Interviewer: The target is glutaredoxin, possibly a single domain of it, and the binder is a nanobody, with each chain numbered sequentially from its first residue.

Target sequence: MATSDRIRALVTDNEIVVFMKGVPAAPQCGFSAGVVKVLDAIGRPYVGVNVLDDPFLREGIKEYSDWPTLPQVYVRGEFIGGCDIVRDMYAAGELQALLAGQSA

Starting nanobody, our first reference: QVQLVESGGGLVQAGASLRLSCAASGSTLLSRVNYEGWYRQAPGKQRELVAAIIVRNGNPNYADSVKGRFTISRDRAKNMVYLQMNSLKPEDTAVYYCNFDYTYGGYDAESWGQGTQVTVSS

Predicted starting complex, target first:
Amino acid sequence: MATSDRIRALVTDNEIVVFMKGVPAAPQCGFSAGVVKVLDAIGRPYVGVNVLDDPFLREGIKEYSDWPTLPQVYVRGEFIGGCDIVRDMYAAGELQALLAGQSA
Amino acid sequence: QVQLVESGGGLVQAGASLRLSCAASGSTLLSRVNYEGWYRQAPGKQRELVAAIIVRNGNPNYADSVKGRFTISRDRAKNMVYLQMNSLKPEDTAVYYCNFDYTYGGYDAESWGQGTQVTVSS
């Protein structure tokens, strides 16, 4: 299975996916920890995918999103941002609105 | 900051072997490395990951195009990473870069070497 097919399945099959360094219970970098704090504060279920166990997944996710860094957050199959963007959206209430009201 | 120096590139004929070496130095950050790997970039193409070792468990990973022909290994005592390249093809012609991914102060960081040219003639 091509890496892009694996990524598409993950982000399509789950409402919220974060590709990160480490796991939500034990993030391995500050940026990944920052995203986890935001997602935990929202309280909706999400899937954390640890790229430290799969270097080709880590490279593949950068190509998939055309975004060079981790973490990467996906909502309903769409890449919405990394740590800084997700924190800014949360502070502005935009992330909460995206998750709470969007039936599309 | 981790400093990386590649060596071992050259011009060889198809079917030959080369061994690339990557010497890492310059920091206690070597203990915080997540991956040790090799990328390559052919003219006019995007840089691609060729092989990597997950430092935490020692597991090697390879691109499909090199499986069975290339072997990545490391010498922890010498801070060296090697890429043994067997059965080389003209398609393997590229600049090969050593790359270490690590975490420092909660931040993602990568170090890259300057690259070593591998040219495979038919």
């Amino acid at each position: 299975m091509a890496t892009s097919d694996r990524i598409r399945a993950l982000v399509t099959d789950n409402e919220i996916v974060v590709f990160m360094k480490g796991v939500p219970a034990a993030p391995q970098c500050g940026f990944s920890a920052g995203v986890v704090k935001v997602l935990d504060a929202i309280g909706r279920p999400y899937v954390g995918v640890n790229v430290l166990d799969d270097p080709f997944l880590r490279e593949g996710i950068k190509e998939y999103s055309d975004w060079p860094t981790l973490p990467q957050v996906y909502v309903r199959g769409e890449f919405i941002g990394g740590c800084d963007i997700v924190r800014d959206m949360y502070a502005a209430g935009e992330l909460q609105a995206l998750l709470a009201g969007q039936s599309a | 900051q981790v400093q990386l120096v590649e060596s071992g590139g050259g011009l060889v004929q198809a079917g030959a072997s080369l061994r690339l070496s990557c010497a890492a130095s310059g920091s206690t950050l070597l203990s915080r490395v997540n991956y040790e790997g090799w990328y390559r970039q052919a003219p006019g193409k995007q840089r691609e990951l060729v092989a990597a070792i997950i430092v935490r468990n020692g597991n090697p990973n390879y691109a499909d195009s090199v499986k069975g022909r290339f072997t990545i290994s490391r010498d922890r005592a010498k801070n060296m990473v090697y890429l043994q390249m067997n059965s080389l093809k003209p398609e393997d012609t590229a600049v090969y870069y050593c790359n270490f991914d690590y975490t420092y102060g909660g931040y993602d960081a990568e170090s890259w070497g300057q690259g070593t040219q591998v040219t495979v003639s038919s």

Designer: Every structure and every verdict on binding here is a computational prediction; no laboratory measurement stands behind any of them.

Interviewer: My supervisor wants this one checked: is the T103G design a better binder than the reference?

Designer: No, the two are predicted to be on par, so the starting nanobody stays the reference. Thr103 sits in CDR3, where it only grazes the target's Gln28. Gly103 makes similarly faint contact with Gln28 and Leu52. Removing a side chain that does so little probably costs little.

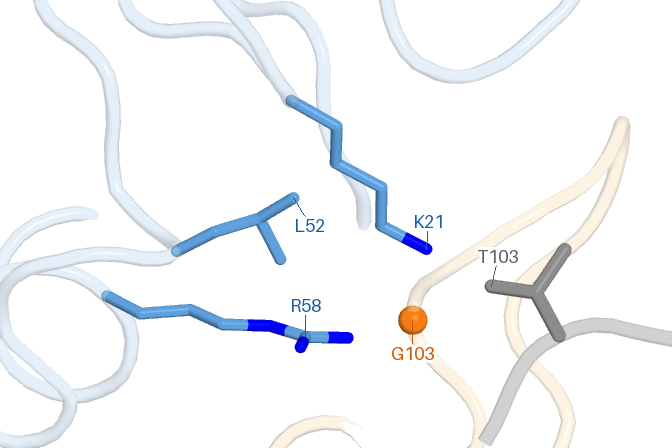
Close-up of T103G, with the old binder laid onto the new pose: old side chain gray, new one orange, and the target's Lys21, Leu52 and Arg58 blue. Throughout, dashed lines are the polar contacts of just the one model drawn; the discussion ignores those that don't recur across predictions.

Interviewer: Does the A52L design bind less well than the reference?

Designer: Yes, less well, by prediction, and the reference is unchanged. Ala52, in CDR2, rests its small side chain against the target's Pro55. Leucine is also greasy, so polarity isn't the obvious problem, but it is bulkier, and the model can't place it with confidence. My inference is that there is little spare room beside Pro55.

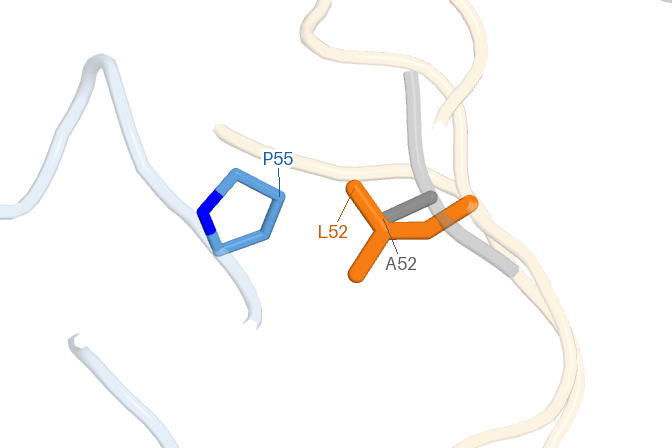
Close-up of A52L beside the target's Pro55.

Interviewer: Back to CDR3. Does the T103Y mutation tend to improve or spoil binding?

Designer: Neither, according to the predictions; it ranks level with the reference, which we keep. Thr103 has only that faint touch on the target's Gln28 to lose. Tyr103 offers a large aromatic ring, but its position is uncertain, so there is no dependable new contact to credit. At this stage, the position seems tolerant of quite different sizes.

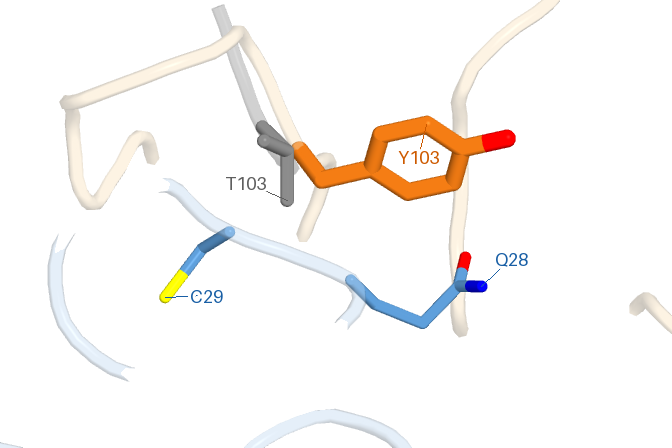
Close-up of T103Y near the target's Gln28 and Cys29.

Interviewer: Verdict on N61I?

Designer: Detrimental, as predicted, so the reference stands. Asn61 lies at the far end of CDR2 and nestles against the target's Pro55 and Phe56. A greasy isoleucine might be expected to suit those neighbors, yet the design ranks lower and Ile61 has no reliable placement. The contacts don't tell us why.

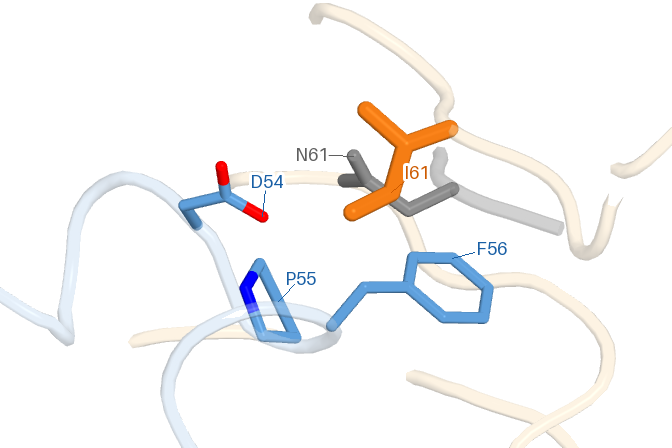
Close-up of N61I near the target's Asp54, Pro55 and Phe56.

Interviewer: Next, a double mutation, I54R + D101H. Is this design a better binder than the reference?

Designer: No, it is predicted to be a poorer one, and it isn't carried forward. In the reference, Ile54 of CDR2 packs against the target's Asp53 and Pro55, while Asp101 of CDR3 forms a salt bridge with the target's Arg58. Neither replacement is placed confidently. Histidine lacks aspartate's negative charge, so losing the pairing with Arg58 may hurt, but the two mutations came together and we can't divide the blame.

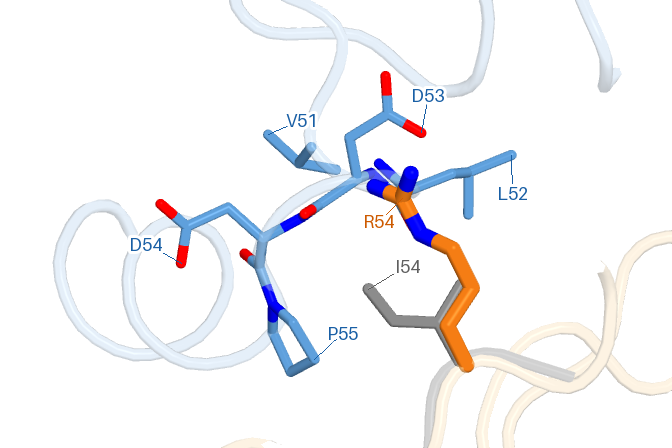
Close-up of I54R, laid onto the earlier design's pose, with the target's Val51, Leu52, Asp53, Asp54 and Pro55.

Interviewer: Now Y35F, in CDR1. Does it bind less well than the reference?

Designer: No, it is predicted to bind better, and it becomes the new reference. Tyr35 packs on the target's Leu52, Pro55 and Arg58, and its side chain also hydrogen-bonds to the backbone of Val51 and Leu52. Phe35 gives up those hydrogen bonds but keeps all the packing.

Interviewer: So losing hydrogen bonds helps?

Designer: In this prediction, yes. Perhaps a purely greasy ring suits this patch better than one carrying a polar hydroxyl. There are changes elsewhere too: the binder's Thr103 now hydrogen-bonds to the target's Lys21, while the binder's Asp108 loses its packing on that lysine.

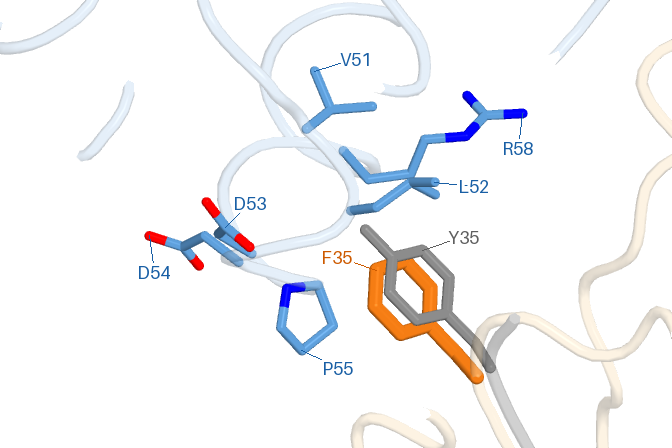
Close-up of Y35F with the target's Val51, Leu52, Asp53, Asp54, Pro55 and Arg58.

Interviewer: F35Y + A52T puts the tyrosine back and changes Ala52 as well. Does it tend to improve or spoil binding?

Designer: It is predicted to spoil it badly, so Phe35 and Ala52 remain. Phe35 packs on the target's Leu52, Pro55 and Arg58, and Ala52 on Pro55; neither new side chain has a trustworthy position. We already know tyrosine ranks below phenylalanine at 35. Threonine's extra bulk and polarity may add to the harm, but this pair doesn't isolate its effect.

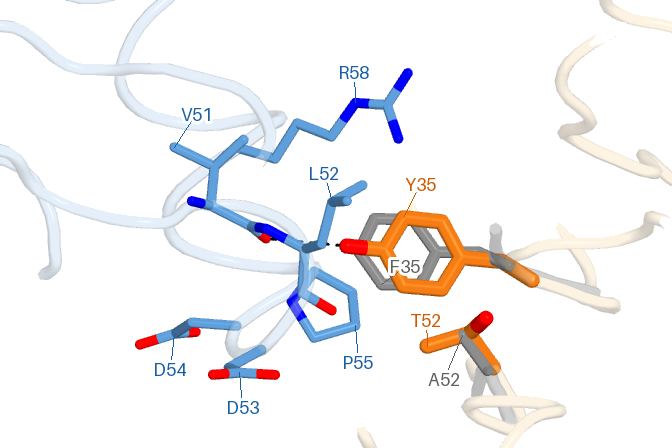
Close-up of F35Y + A52T with the target's Val51, Leu52, Asp53, Asp54, Pro55 and Arg58.

Interviewer: Verdict on T103F, now that the reference has Phe35?

Designer: Strongly detrimental, by prediction; the reference keeps Thr103. That threonine is no longer a bystander: it hydrogen-bonds to the target's Lys21 and packs on Cys29. Phenylalanine has no polar side-chain group to replace that bond, which is a likely part of the loss, and its own pose is unclear.

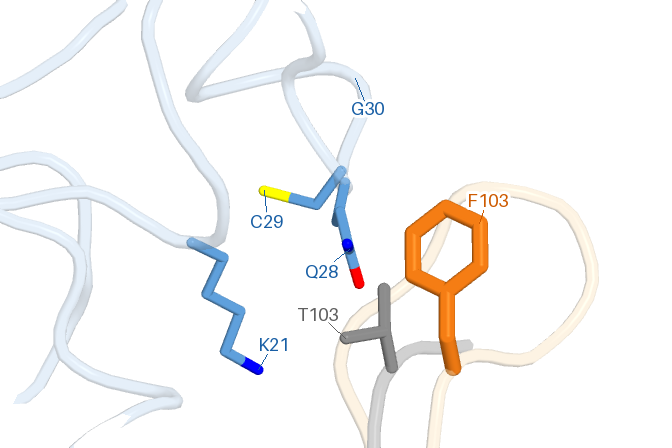
Close-up of T103F, laid onto the earlier design's pose, with the target's Lys21, Gln28, Cys29 and Gly30.

Interviewer: And F35A + I54R: is that design a better binder than the reference?

Designer: No, it is predicted to be far poorer, and we leave it behind. Phe35 covers the target's Leu52, Pro55 and Arg58, while Ile54 packs on Asp53 and Pro55. Alanine is much smaller than phenylalanine, and arginine brings charge where there was a greasy side chain. Losing greasy packing at both positions is a plausible cause, though their shares can't be separated and neither new side chain is modelled reliably.

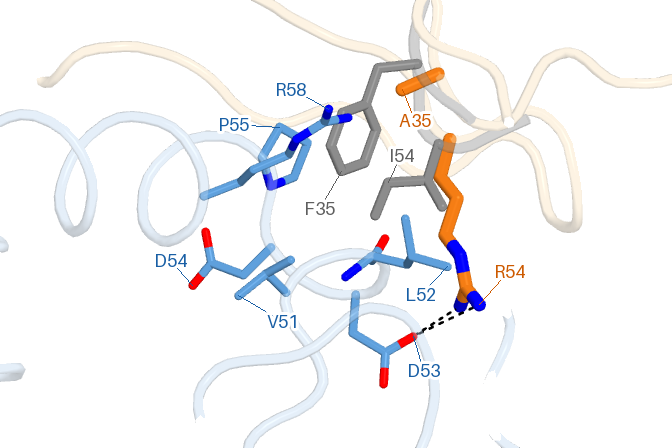
Close-up of F35A + I54R with the target's Val51, Leu52, Asp53, Asp54, Pro55 and Arg58.

Interviewer: Does T103F + G106Y, both in CDR3, bind less well than the reference?

Designer: Yes, the prediction is that it binds less well, so neither mutation is kept. Phe103 swaps threonine's contacts with the target's Lys21 and Cys29 for packing on Gln28 and Leu52. Gly106 only brushes Cys29, Gly30 and Phe31, whereas Tyr106 packs on Gly30 and Phe31 and hydrogen-bonds with Gly30.

Interviewer: That sounds like a gain at 106.

Designer: Locally, yes, but other contacts disappear: the binder's Asn34 and Phe35 lose their packing on Leu52, and its Asp108 trades a salt bridge with Arg58 for packing on Lys21. Those losses may outweigh the gain. Since T103F already ranks poorly alone, this doesn't settle what G106Y does by itself.

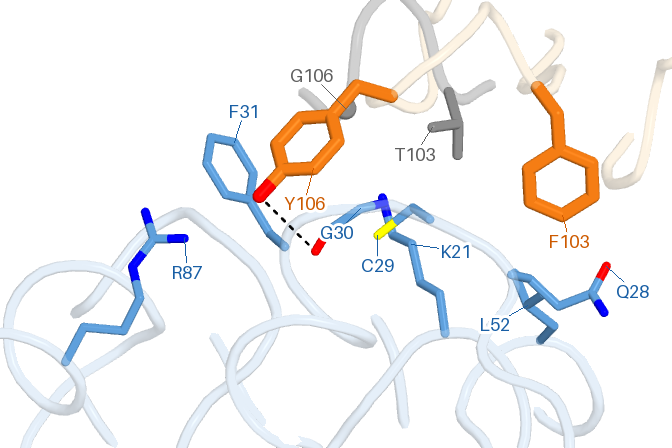
Close-up of T103F + G106Y with the target's Lys21, Gln28, Cys29, Gly30, Phe31, Leu52 and Arg87.

Interviewer: Does I54D, on its own this time, tend to improve or spoil binding?

Designer: It is predicted to spoil it severely, and Ile54 stays in the reference. Isoleucine's greasy side chain packs on the target's Asp53 and Pro55. Aspartate replaces it with a negative charge close to another negative charge, which probably suits the site poorly. The model finds no settled position for it.

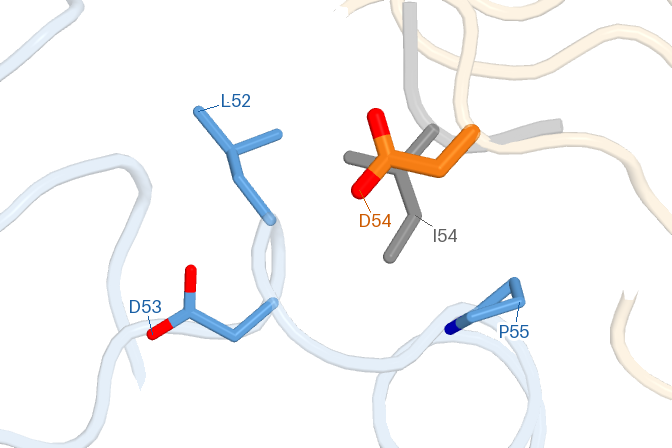
Close-up of I54D with the target's Leu52, Asp53 and Pro55.

Interviewer: Verdict on A52W?

Designer: Highly detrimental, in the predictions; the reference keeps alanine. Ala52 makes a compact contact with the target's Pro55. Tryptophan is far larger, and its placement is unresolved. Together with the poorer ranking of A52L, this suggests that added bulk is unwelcome here, even when it is greasy.

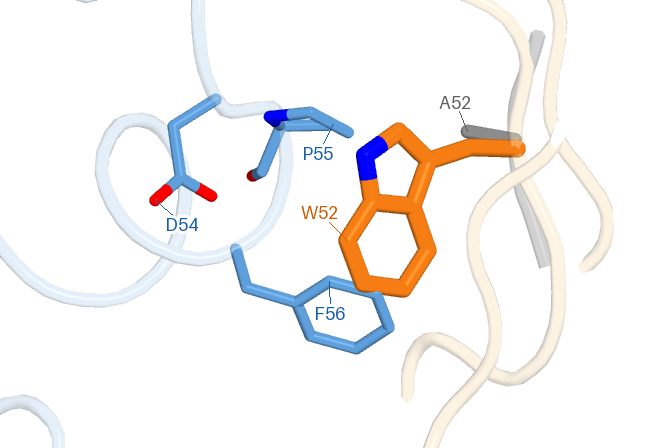
Close-up of A52W, laid onto the earlier design's pose, with the target's Asp54, Pro55 and Phe56.

Interviewer: Y107F removes one hydroxyl in CDR3. Is it a better binder than the reference?

Designer: No, it is predicted to be a poorer one, so Tyr107 remains. Both side chains pack on the target's Phe31, as two aromatic rings readily can. What goes missing lies elsewhere: Thr103's hydrogen bond to Lys21 and Asp108's salt bridge with Arg58. The hydroxyl may help support the loop indirectly, but that is only an inference.

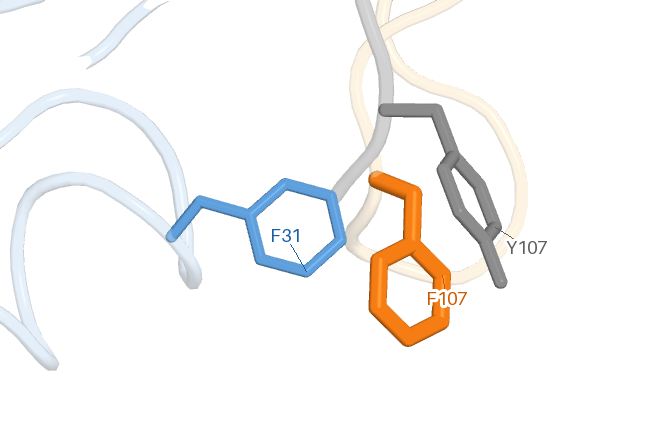
Close-up of Y107F beside the target's Phe31.

Interviewer: Does T103Q, which keeps a polar side chain, bind less well than the reference?

Designer: Yes, less well, by prediction, and threonine is retained. Thr103 hydrogen-bonds to the target's Lys21 and packs on Cys29. Glutamine could hydrogen-bond in principle, but it is longer, and no dependable contact is modelled for it. Polarity alone doesn't appear to be enough; threonine's smaller size may matter too.

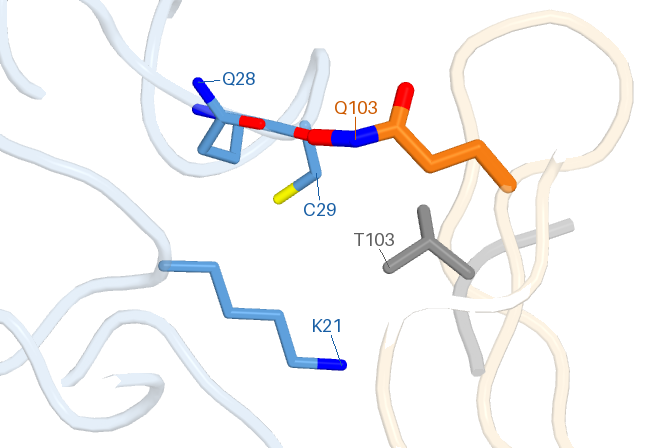
Close-up of T103Q with the target's Lys21, Gln28 and Cys29.

Interviewer: Does F35K tend to improve or spoil binding?

Designer: The predictions say it spoils it, so Phe35 stays. The ring packs on the target's Leu52, Pro55 and Arg58. Lysine isn't aromatic, and it brings a positive charge near Arg58, which is also positive. That is a reasonable explanation, although Lys35 itself has no confident placement.

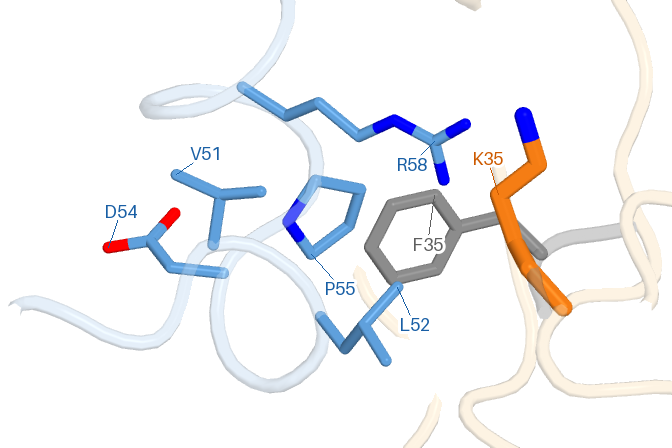
Close-up of F35K with the target's Val51, Leu52, Asp54, Pro55 and Arg58.

Interviewer: Verdict on N34D + G106N, one mutation in CDR1 and one in CDR3?

Designer: Highly beneficial, as predicted, and the pair becomes the new reference. Asn34 packs on the target's Leu52; Asp34 keeps that packing and adds a salt bridge with Lys21, negative against positive. Gly106 merely skims Cys29, Gly30 and Phe31, while Asn106 packs on Gly30 and Phe31 and forms a backbone-to-backbone hydrogen bond with Phe31. Both sets of new contacts look favorable, but nothing here separates their contributions.

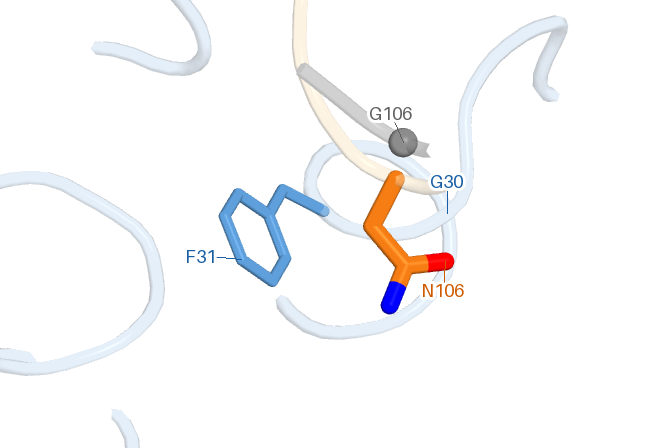
Close-up of G106N with the target's Gly30 and Phe31.

Interviewer: T28I is at the start of CDR1. Is it a better binder than the reference?

Designer: Yes, it is predicted to be better, and it is carried forward. Neither Thr28 nor Ile28 has a steady contact with the target. The visible change is nearby: the binder's Arg32 gains a hydrogen bond to the backbone of the target's Gln28. The mutation may influence the loop indirectly, but the contacts don't prove it.

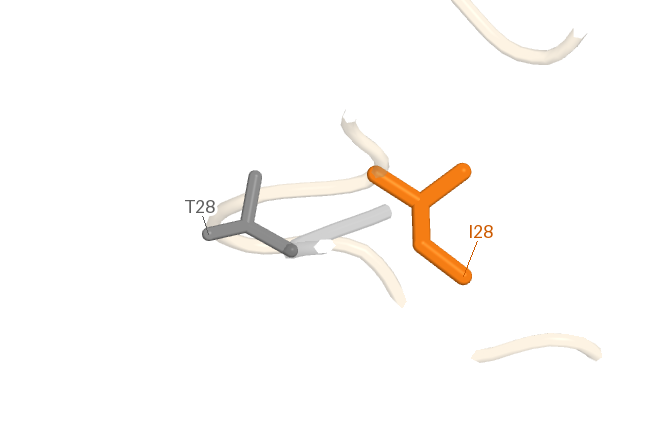
Close-up of T28I, with the old binder laid onto the new pose and no target residue close enough to be drawn.

Interviewer: Does E36M, also in CDR1, bind less well than the reference?

Designer: Yes, less well, in the predictions, so Glu36 stays. Neither glutamate nor methionine touches the target steadily. The swap removes a negative charge, but the contacts offer no explanation for the drop.

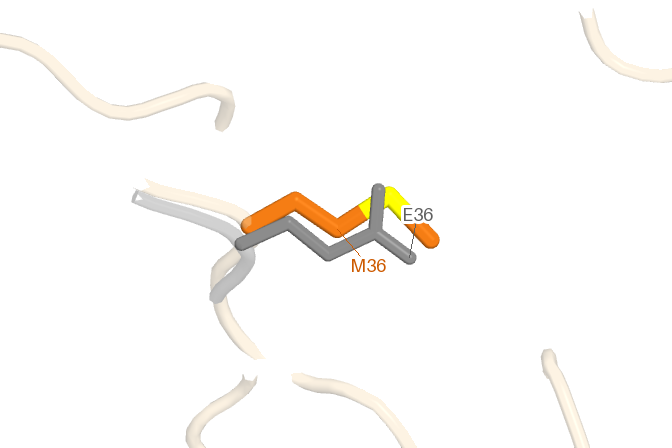
Close-up of E36M, with no target residue close enough to be drawn.

Interviewer: Does G105H tend to improve or spoil binding?

Designer: It seems to do neither: the prediction is a tie, and the reference keeps glycine. Gly105, in CDR3, makes only glancing contact with the target's Cys29 and Gly30, and His105 has no steady contact. Little is lost, which fits the result.

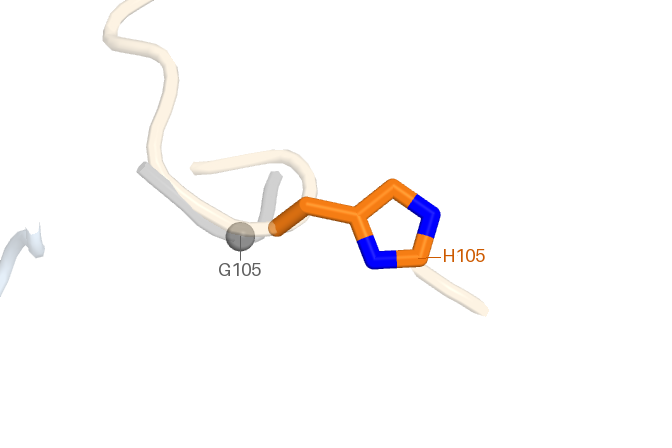
Close-up of G105H, with no target residue close enough to be drawn.

Interviewer: Which design finishes on top?

Designer: The one carrying T28I, N34D, Y35F and G106N, predicted to bind far better than the starting nanobody.

Best design: QVQLVESGGGLVQAGASLRLSCAASGSILLSRVDFEGWYRQAPGKQRELVAAIIVRNGNPNYADSVKGRFTISRDRAKNMVYLQMNSLKPEDTAVYYCNFDYTYGNYDAESWGQGTQVTVSS

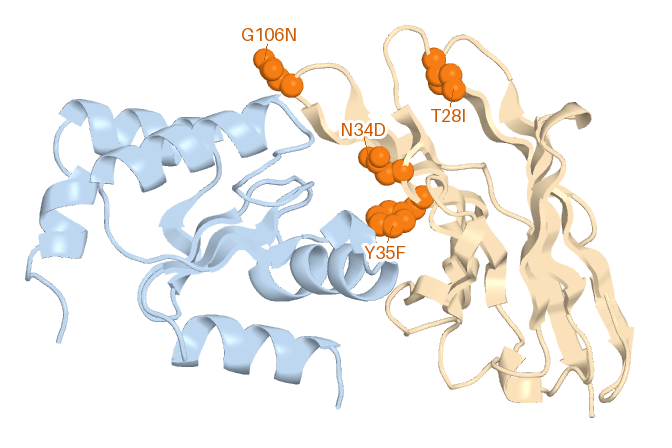
The whole complex, with the target pale blue, the binder pale orange, and the side chains that differ from the start shown as orange spheres.

Interviewer: What does this target want from a binder?

Designer: The predictions favor a greasy center ringed by matched charges. At the center, the binder's position 35 wants phenylalanine against the target's Leu52, Pro55 and Arg58; tyrosine and lysine rank lower. Position 54 wants isoleucine rather than aspartate, and arginine appears only in losing pairs. Position 52 should stay small, and Asn61 is better left alone.

Around that center, acidic side chains suit the target's basic residues: Asp34 and Asp101 pair with Lys21, and Asp101 and Asp108 with Arg58. Arg56 answers the target's Asp53. In CDR3, Tyr107 is preferred over phenylalanine, and Asn106 looks promising, though its benefit is tied to Asp34's. Thr103 is worth keeping once Phe35 is present, even though glycine and tyrosine were tolerated before.

What to avoid is bulk at 52, charge at 54, and trading Thr103 for phenylalanine or glutamine. Positions 28 and 36 add a caution: residues without steady target contact can still shift the prediction, for reasons the contacts don't fully reveal.